# Substitutions in a minibinder against MraZ

The target was the transcriptional regulator MraZ from Armatimonadota, possibly a single domain of the protein. Its site comprised helices and adjoining loops that mixed hydrophobic and charged side chains.

Target sequence: MVFQGEFDHSVDDKGRVIIPTKFRSSLGERFYMTKGVGGCIFVYTEAAYKQLSDTLNKQRQLDEHTIRLQRFFTSTESSVDGQGRVAIPSKLRDWAKIGEQGDVVIVGASARIEIWASDAWERYNDELTDEMISFSAREVGIA

Starting 72-residue minibinder: SDEEKRAAARSRLRQITALLKKAVEEGMTEEGRREIDRLIGEVSALLDALEEPDEMLQFALATAAVAARNLQ

Co-folded model of the target and the binder:
């Protein structure tokens, strides 16, 4: 299943954001939100999160680095409400630098959805985040 | 300053990434592994010296270290 597109929205005063209608059926009844590489929020289907967890659990050594990766991807189980909104936990809003009633971009990134603060999305082309982290994360199987 | 340490850490992480890309294309050499391990240690020391922890850079280091370990 493939998520595609960019959708501009705002977080409401209760920390909720509209999930694009295009994404809702594929996302399913239960989905998982984690910290995202680059300072965004990753949103996974149940199947995608299971695959991520399996990849992290297959690491051969339980060292400082592996533990840090496991903790980074600690998730919150979530669902959309009757109006198609999801509450973003405050810890994830802090991570993503999403202020009260802040503007966000919701991005389909193939196997997952990403939620970015709008200004962070504009800065995403910062070579540091895209090149330095994403290559290694792909080699590990976590991005 | 913290910003100088972060810049130094980023520079070293870019070097690690370049060495990892080379290892994927050509195979990991013993010399390449030693250089990656040295750079990992230097980044770790820089990040530990920050007054304000930088979770993004810590994640980047952890990811690079695991990637290097998984490349024989």
């Amino acid at each position: 299943m493939v998520f595609q597109g960019e959708f501009d929205h705002s977080v409401d005063d209760k920390g909720r954001v509209i999930i694009p209608t295009k994404f809702r059926s594929s996302l399913g009844e239960r989905f998982y939100m984690t910290k995202g590489v680059g300072g965004c929020i990753f949103v996974y289907t149940e199947a995608a999160y299971k695959q991520l967890s399996d990849t992290l659990n297959k690491q051969r050594q339980l060292d400082e680095h592996t533990i840090r990766l496991q903790r980074f991807f600690t998730s919150t189980e979530s669902s959309v409400d009757g109006q198609g909104r999801v509450a973003i936990p405050s810890k994830l809003r802090d991570w993503a630098k999403i202020g009260e009633q802040g503007d966000v971009v919701i991005v389909g990134a193939s196997a997952r959805i990403e939620i970015w603060a709008s200004d962070a999305w504009e800065r995403y082309n910062d070579e540091l985040t895209d090149e330095m982290i994403s290559f290694s994360a792909r080699e590990v199987g976590i991005a | 300053s913290d910003e100088e340490k972060r810049a130094a850490a980023r520079s070293r992480l870019r070097q690690i990434t370049a060495l990892l890309k080379k290892a994927v294309e050509e195979g990991m050499t013993e010399e390449g592994r030693r250089e990656i391990d040295r750079l990992i240690g230097e980044v770790s020391a820089l990040l530990d010296a920050l007054e304000e922890p930088d979770e993004m850079l810590q994640f980047a280091l952890a990811t690079a270290a695991v990637a290097a370990r998984n490349l024989q």

All structures and outcomes were computed by a model, and none was confirmed by experiment. Each candidate was made from the best design so far, the incumbent, and compared with it.

## R to E at position 69, N to R at position 70

The starting design had no reliable placement on MraZ, so R69 and N70, in its third helix, had no assignable partners. With glutamate and arginine there, the candidate was a poorer predicted binder. It too lacked a placement, leaving no contacts to explain the decline.

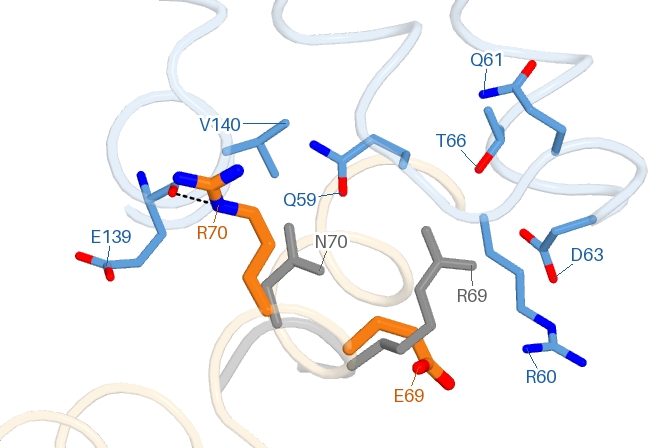
R to E at position 69 and N to R at position 70 near target R60, D63 and E139, with old side chains gray, new ones orange and target residues blue. Here and below, any dashes link polar atoms that lie close in one sampled model; the text counts only contacts that most of the models share.

## M to F at position 56, Q to N at position 58

Binder M56 and Q58, also without known partners, became an aromatic residue and a shorter amide. The predicted effect was about neutral. The pose remained uncertain, and the starting design stayed the incumbent.

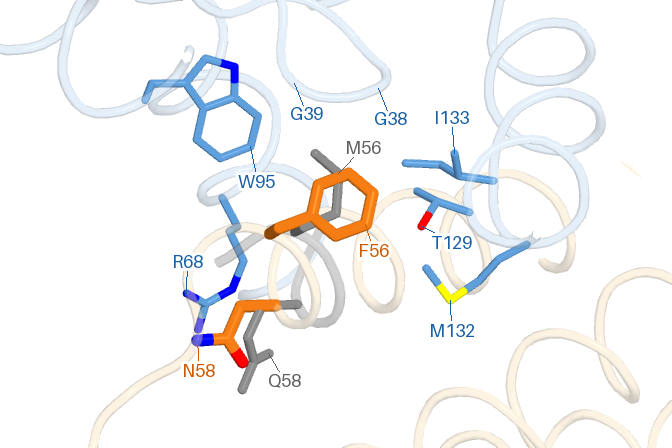
M to F at position 56 and Q to N at position 58 near target G38, R68 and W95.

## T to V at position 63

Binder T63, likewise unplaced in the third helix, exchanged its hydroxyl for a methyl group. The candidate was far more likely to bind, by the model, and became the incumbent. A definite pose emerged, with V63 against target L69, S136 and A137. Valine probably preserved threonine's branched shape while avoiding the cost of burying a hydroxyl beside leucine.

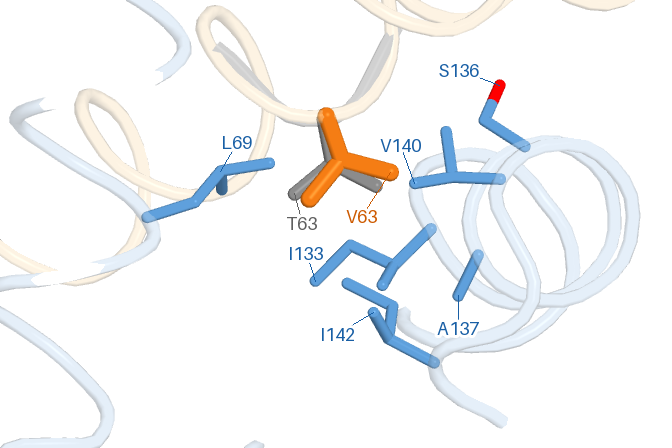
T to V at position 63 near target L69, S136 and A137.

## A to R at position 62, A to S at position 64

Binder A62 lay against target H65, R68 and L69, while A64 grazed target S136. Arginine and serine in their places were expected to hurt greatly. The model could no longer place the binder reliably. Arginine may have crowded or repelled target R68, although the serine could have contributed.

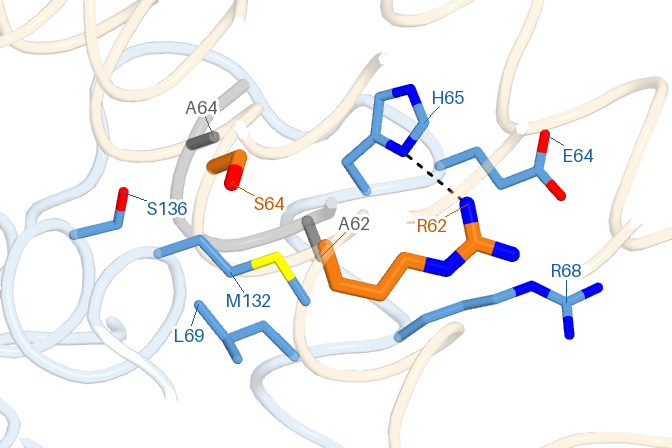
A to R at position 62 and A to S at position 64 near target H65, R68 and S136.

## F to V at position 59, A to Q at position 67

Binder F59 sat among target V37, L69, F72, F73 and I133, and A67 touched target S136. The substituted candidate was inferior by the score. V59 retained only F72, while Q67 hydrogen-bonded to S136 and reached target E139 and V140. Those additions apparently could not offset a poorly filled hydrophobic pocket.

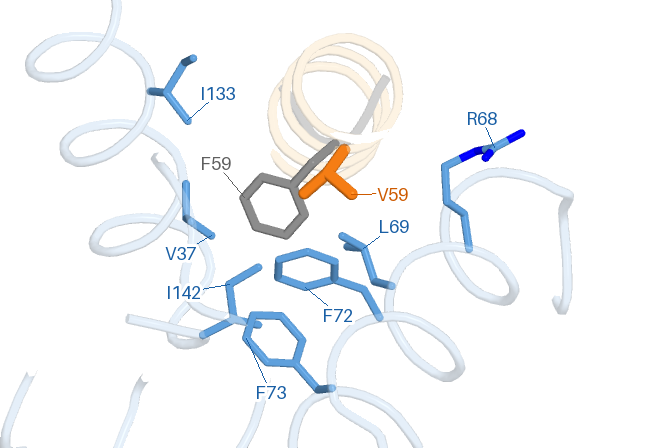
F to V at position 59 near target V37, L69, F72 and F73.

## R to M at position 14, E to K at position 55

Binder R14, in the first helix, formed a salt bridge with target E131. E55, in the third, paired with target K35 and touched W95. Replacing both gave a much poorer predicted binder, with no dependable pose. Methionine could not pair with E131, and lysine probably repelled K35, but the two effects were not separated.

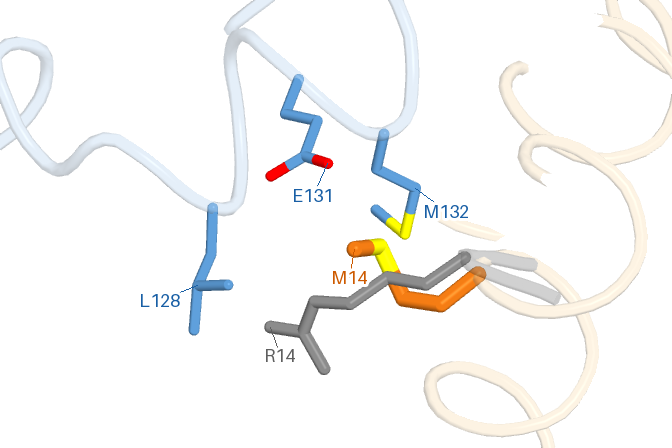
R to M at position 14 near target L128, E131 and M132.

## R to V at position 10

Binder R10, in the first helix, rested on target M132. Valine left predicted binding essentially unchanged and was not retained. It also touched M132, suggesting that nonpolar atoms were sufficient for this contact.

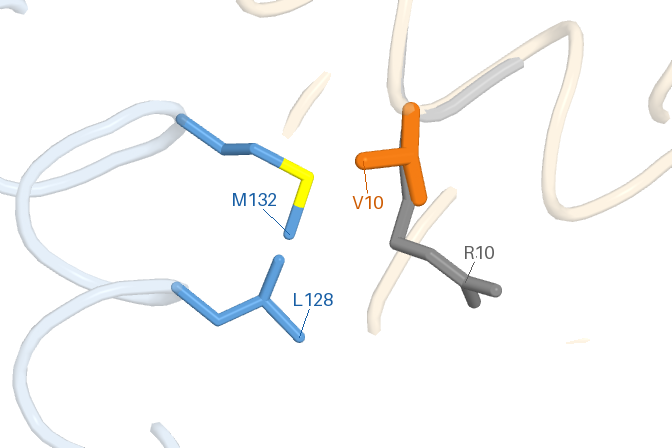
R to V at position 10 near target L128 and M132.

## A to Q at position 62

Binder A62, beside target H65, R68 and L69, was now replaced alone, by glutamine. The predicted effect was strongly negative, and the pose became uncertain. A long, neutral side chain may have crowded this spot without offering a compensating attraction.

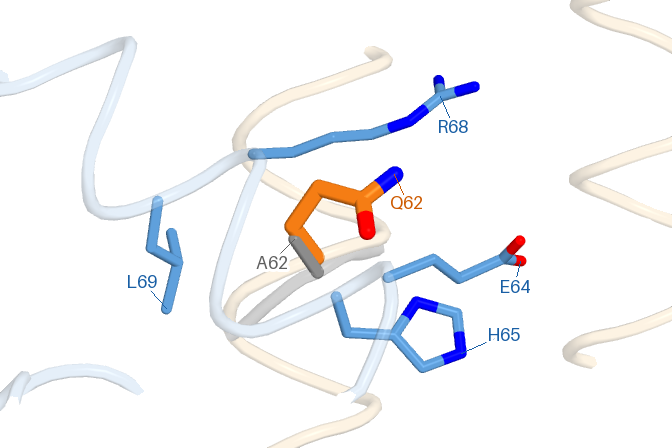
A to Q at position 62 near target H65, R68 and L69.

## R to A at position 14, L to D at position 61

Binder R14 paired with target E131, whereas L61 only brushed target H65. With alanine and aspartate, the candidate was far inferior by the score. A14 merely grazed target M132, and D61 remained marginal. Binder K21 took up a salt bridge with E131, but binder T17 lost its hydrogen bond to that residue's backbone. Lost reach at position 14 was a plausible cause, as was aspartate's low helix propensity.

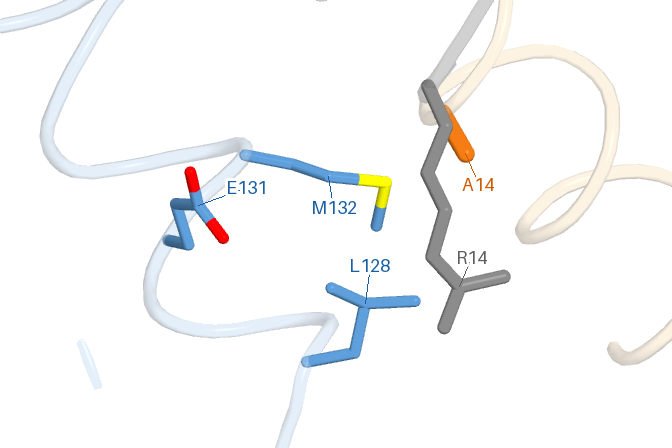
R to A at position 14 near target L128, E131 and M132.

## T to L at position 17

Binder T17, in the first helix, hydrogen-bonded to the backbone of target E131 and touched F135. Leucine made a better predicted binder and was carried forward. L17 lay across target E131, M132 and F135. Binder L13 and R14 now reached target L128, and R10 exchanged target M132 for a salt bridge with D126. Broader nonpolar contact apparently outweighed the lost hydrogen bond.

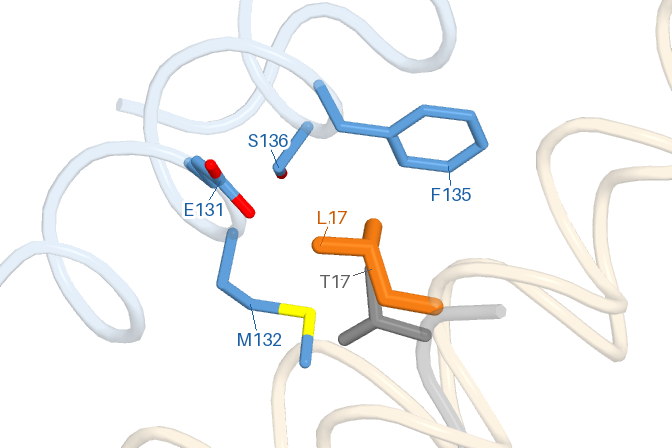
T to L at position 17 near target E131, M132 and F135.

## R to M at position 14

Binder R14 now touched target L128 while pairing with E131. Methionine alone made the candidate much less likely to bind, by the model. M14 kept L128 but lost E131, and binder F59 parted from target I133. Binder K21 again paired with E131 without rescuing the result, which suggested that position 14 itself needed to reach that glutamate.

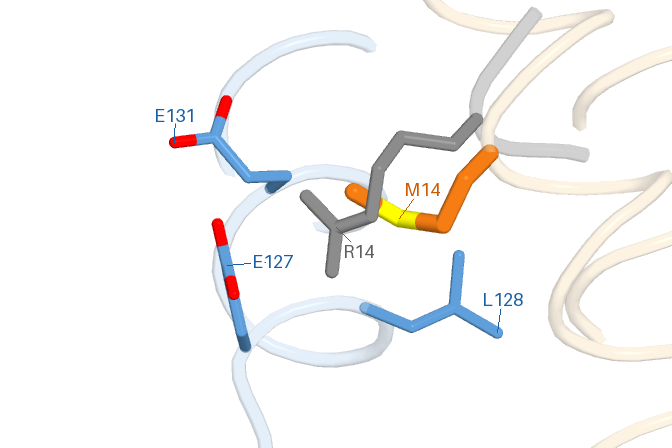
R to M at position 14 near target E127, L128 and E131.

## R to W at position 14, A to D at position 62

Tryptophan replaced binder R14, the partner of target L128 and E131, and aspartate replaced A62, which faced target H65, R68 and L69. The predicted effect was positive, and both substitutions entered the incumbent.

W14 spread over target E127, L128 and E131, while binder K21 supplied the salt bridge to E131. D62 kept alanine's contacts and added a hydrogen bond to H65 and a salt bridge with R68. Binder M56 also gained target Y124 and D126. The broad indole probably maintained contact with E131 without needing a charge, and the short acid suited its basic surroundings. Neither substitution could be credited alone.

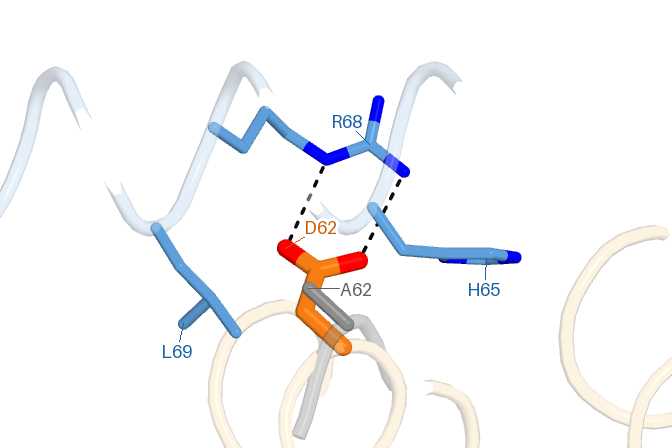
A to D at position 62 near target H65, R68 and L69.

## A to W at position 67, R to N at position 69

Binder A67 lightly touched target F135 and V140. R69 paired with target D63 and hydrogen-bonded to T66 and the Q61 backbone. The two substitutions were expected to hurt. W67 lay on target F135, E139 and V140, but binder L20 and V24 lost F135. N69 traded arginine's network for a hydrogen bond and contact with target R60. Either competition for F135 or the lost polar network could have been responsible.

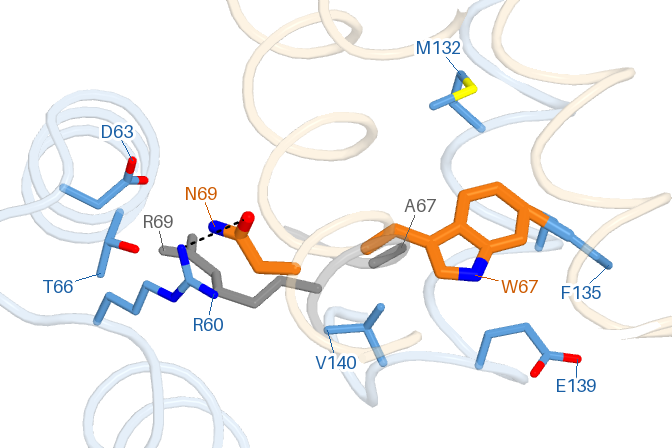
A to W at position 67 and R to N at position 69 near target R60, D63 and F135.

## R to H at position 10, V to Y at position 24

Along the binder's first helix, R10 paired with target D126 and touched L128, and V24 met target F135 and E139. Histidine and tyrosine there gave a far poorer predicted binder. The pose shifted, neither new residue held a stable contact, and binder L13 lost target L128 and M132. Binder R69 also approached the like-charged target R60. Tyrosine's bulk or the missing salt bridge may have dislodged the helix.

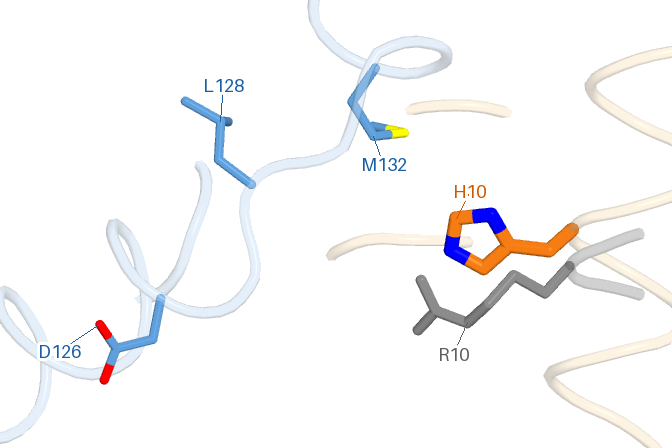
R to H at position 10 near target D126, L128 and M132.

## R to K at position 6, M to L at position 56

Binder R6, in the first helix, had no consistent partner, while M56 touched target G38, Y124, D126 and T129. The candidate with lysine and leucine was superior by the score and became the incumbent. K6 remained unengaged, L56 kept only Y124 and D126, and binder V66 gained target T66. The less flexible leucine may have seated the helix better, but the contacts did not clearly explain the gain or assign it to either substitution.

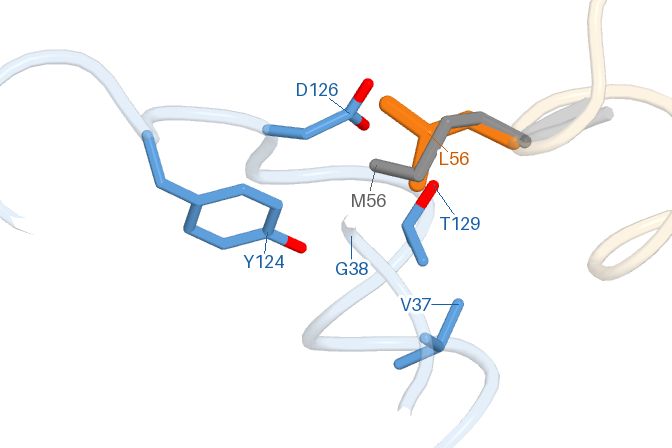
M to L at position 56 near target G38, Y124, D126 and T129.

## W to F at position 14

Binder W14 covered target E127, L128 and E131. Exchanging it for phenylalanine had a large negative predicted effect. F14 no longer reached E131, binder L13 lost target M132, and binder V66 lost target T66. An aromatic ring was evidently insufficient, since phenylalanine, like alanine and methionine, missed the glutamate that arginine and tryptophan both touched.

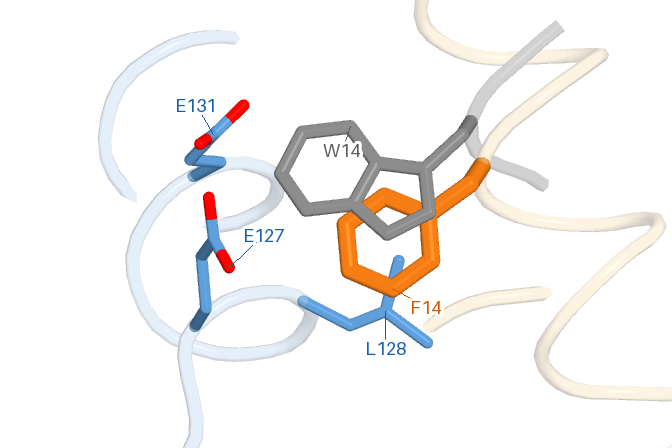
W to F at position 14 near target E127, L128 and E131.

## L to F at position 56, L to S at position 71

At opposite ends of the binder's third helix, L56 touched target Y124 and D126, and L71 touched target F135 and V140. The substituted candidate was far less likely to bind, by the model. F56 moved to target G38 and G39, S71 held no lasting contact, and binder F59 lost target I133. Both ends of the helix may have been unsettled.

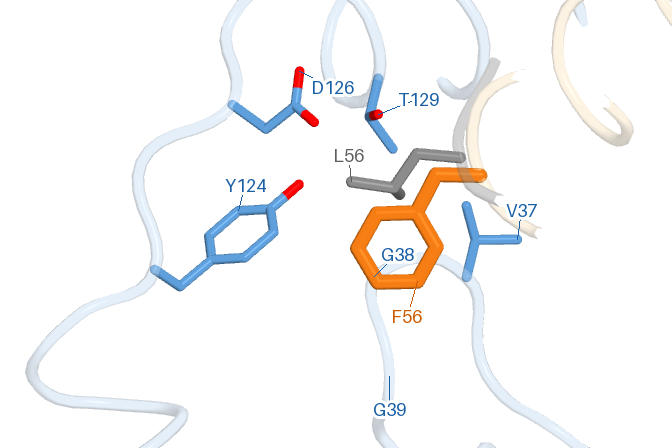
L to F at position 56 near target G38, G39, Y124 and D126.

## V to M at position 24, L to F at position 56

Binder V24 rested on target F135 and E139, and L56 on target Y124 and D126. Enlarging both was expected to hurt severely. M24 kept valine's partners, whereas F56 only skimmed target T129, and binder F59 again lost target I133. That recurrence suggested that a ring at position 56 disturbed the neighboring pocket, although it was never tested alone.

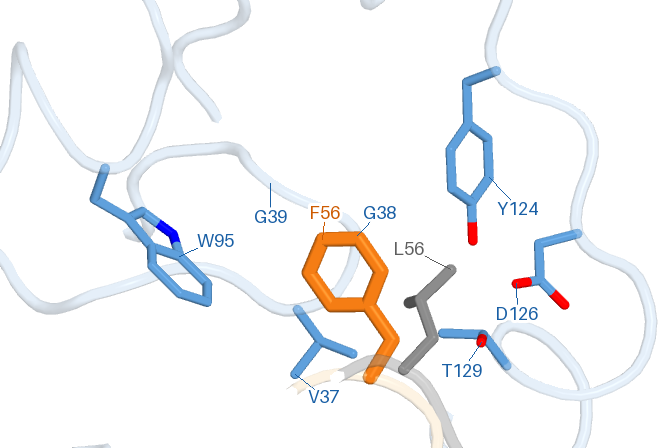
L to F at position 56 near target Y124, D126 and T129.

## The resulting design and what MraZ favored

The last incumbent was the best design, a far better predicted binder than the start, with a confidently modelled interface. It carried R to K at position 6, R to W at position 14, T to L at position 17, M to L at position 56, A to D at position 62 and T to V at position 63.

Final sequence: SDEEKKAAARSRLWQILALLKKAVEEGMTEEGRREIDRLIGEVSALLDALEEPDELLQFALDVAAVAARNLQ

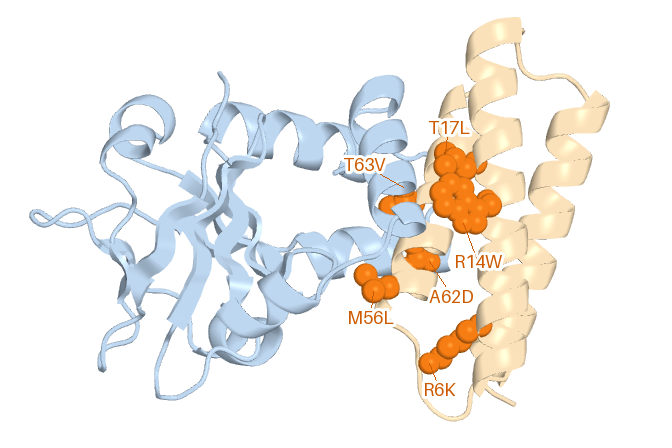
The final complex, with the target pale blue, the binder pale orange and side chains that differ from the start as orange spheres.

The predictions favored a hydrophobic face built from two binder helices. On the third, valine at position 63 gave the clearest single gain and finally lay against target L69 and M132. Phenylalanine at 59 filled the pocket around target F72 and F73, with leucines at 56 and 71 holding the ends. On the first helix, the model preferred leucine at 17 over target M132 and F135, and a side chain at 14, such as tryptophan, able to span target L128 and E131.

Around this face, the favored design matched charges: binder R10 with target D126, K21 with target E131, D62 with target R68, and R69 with target D63. The predictions disfavored methionine or phenylalanine at 14, glutamine at 62 and threonine at 63. Paired substitutions argued, less decisively, against arginine at 62, aromatic bulk at 24, 56 or 67, smaller residues at 59 or 71, and removal of the arginine at 69.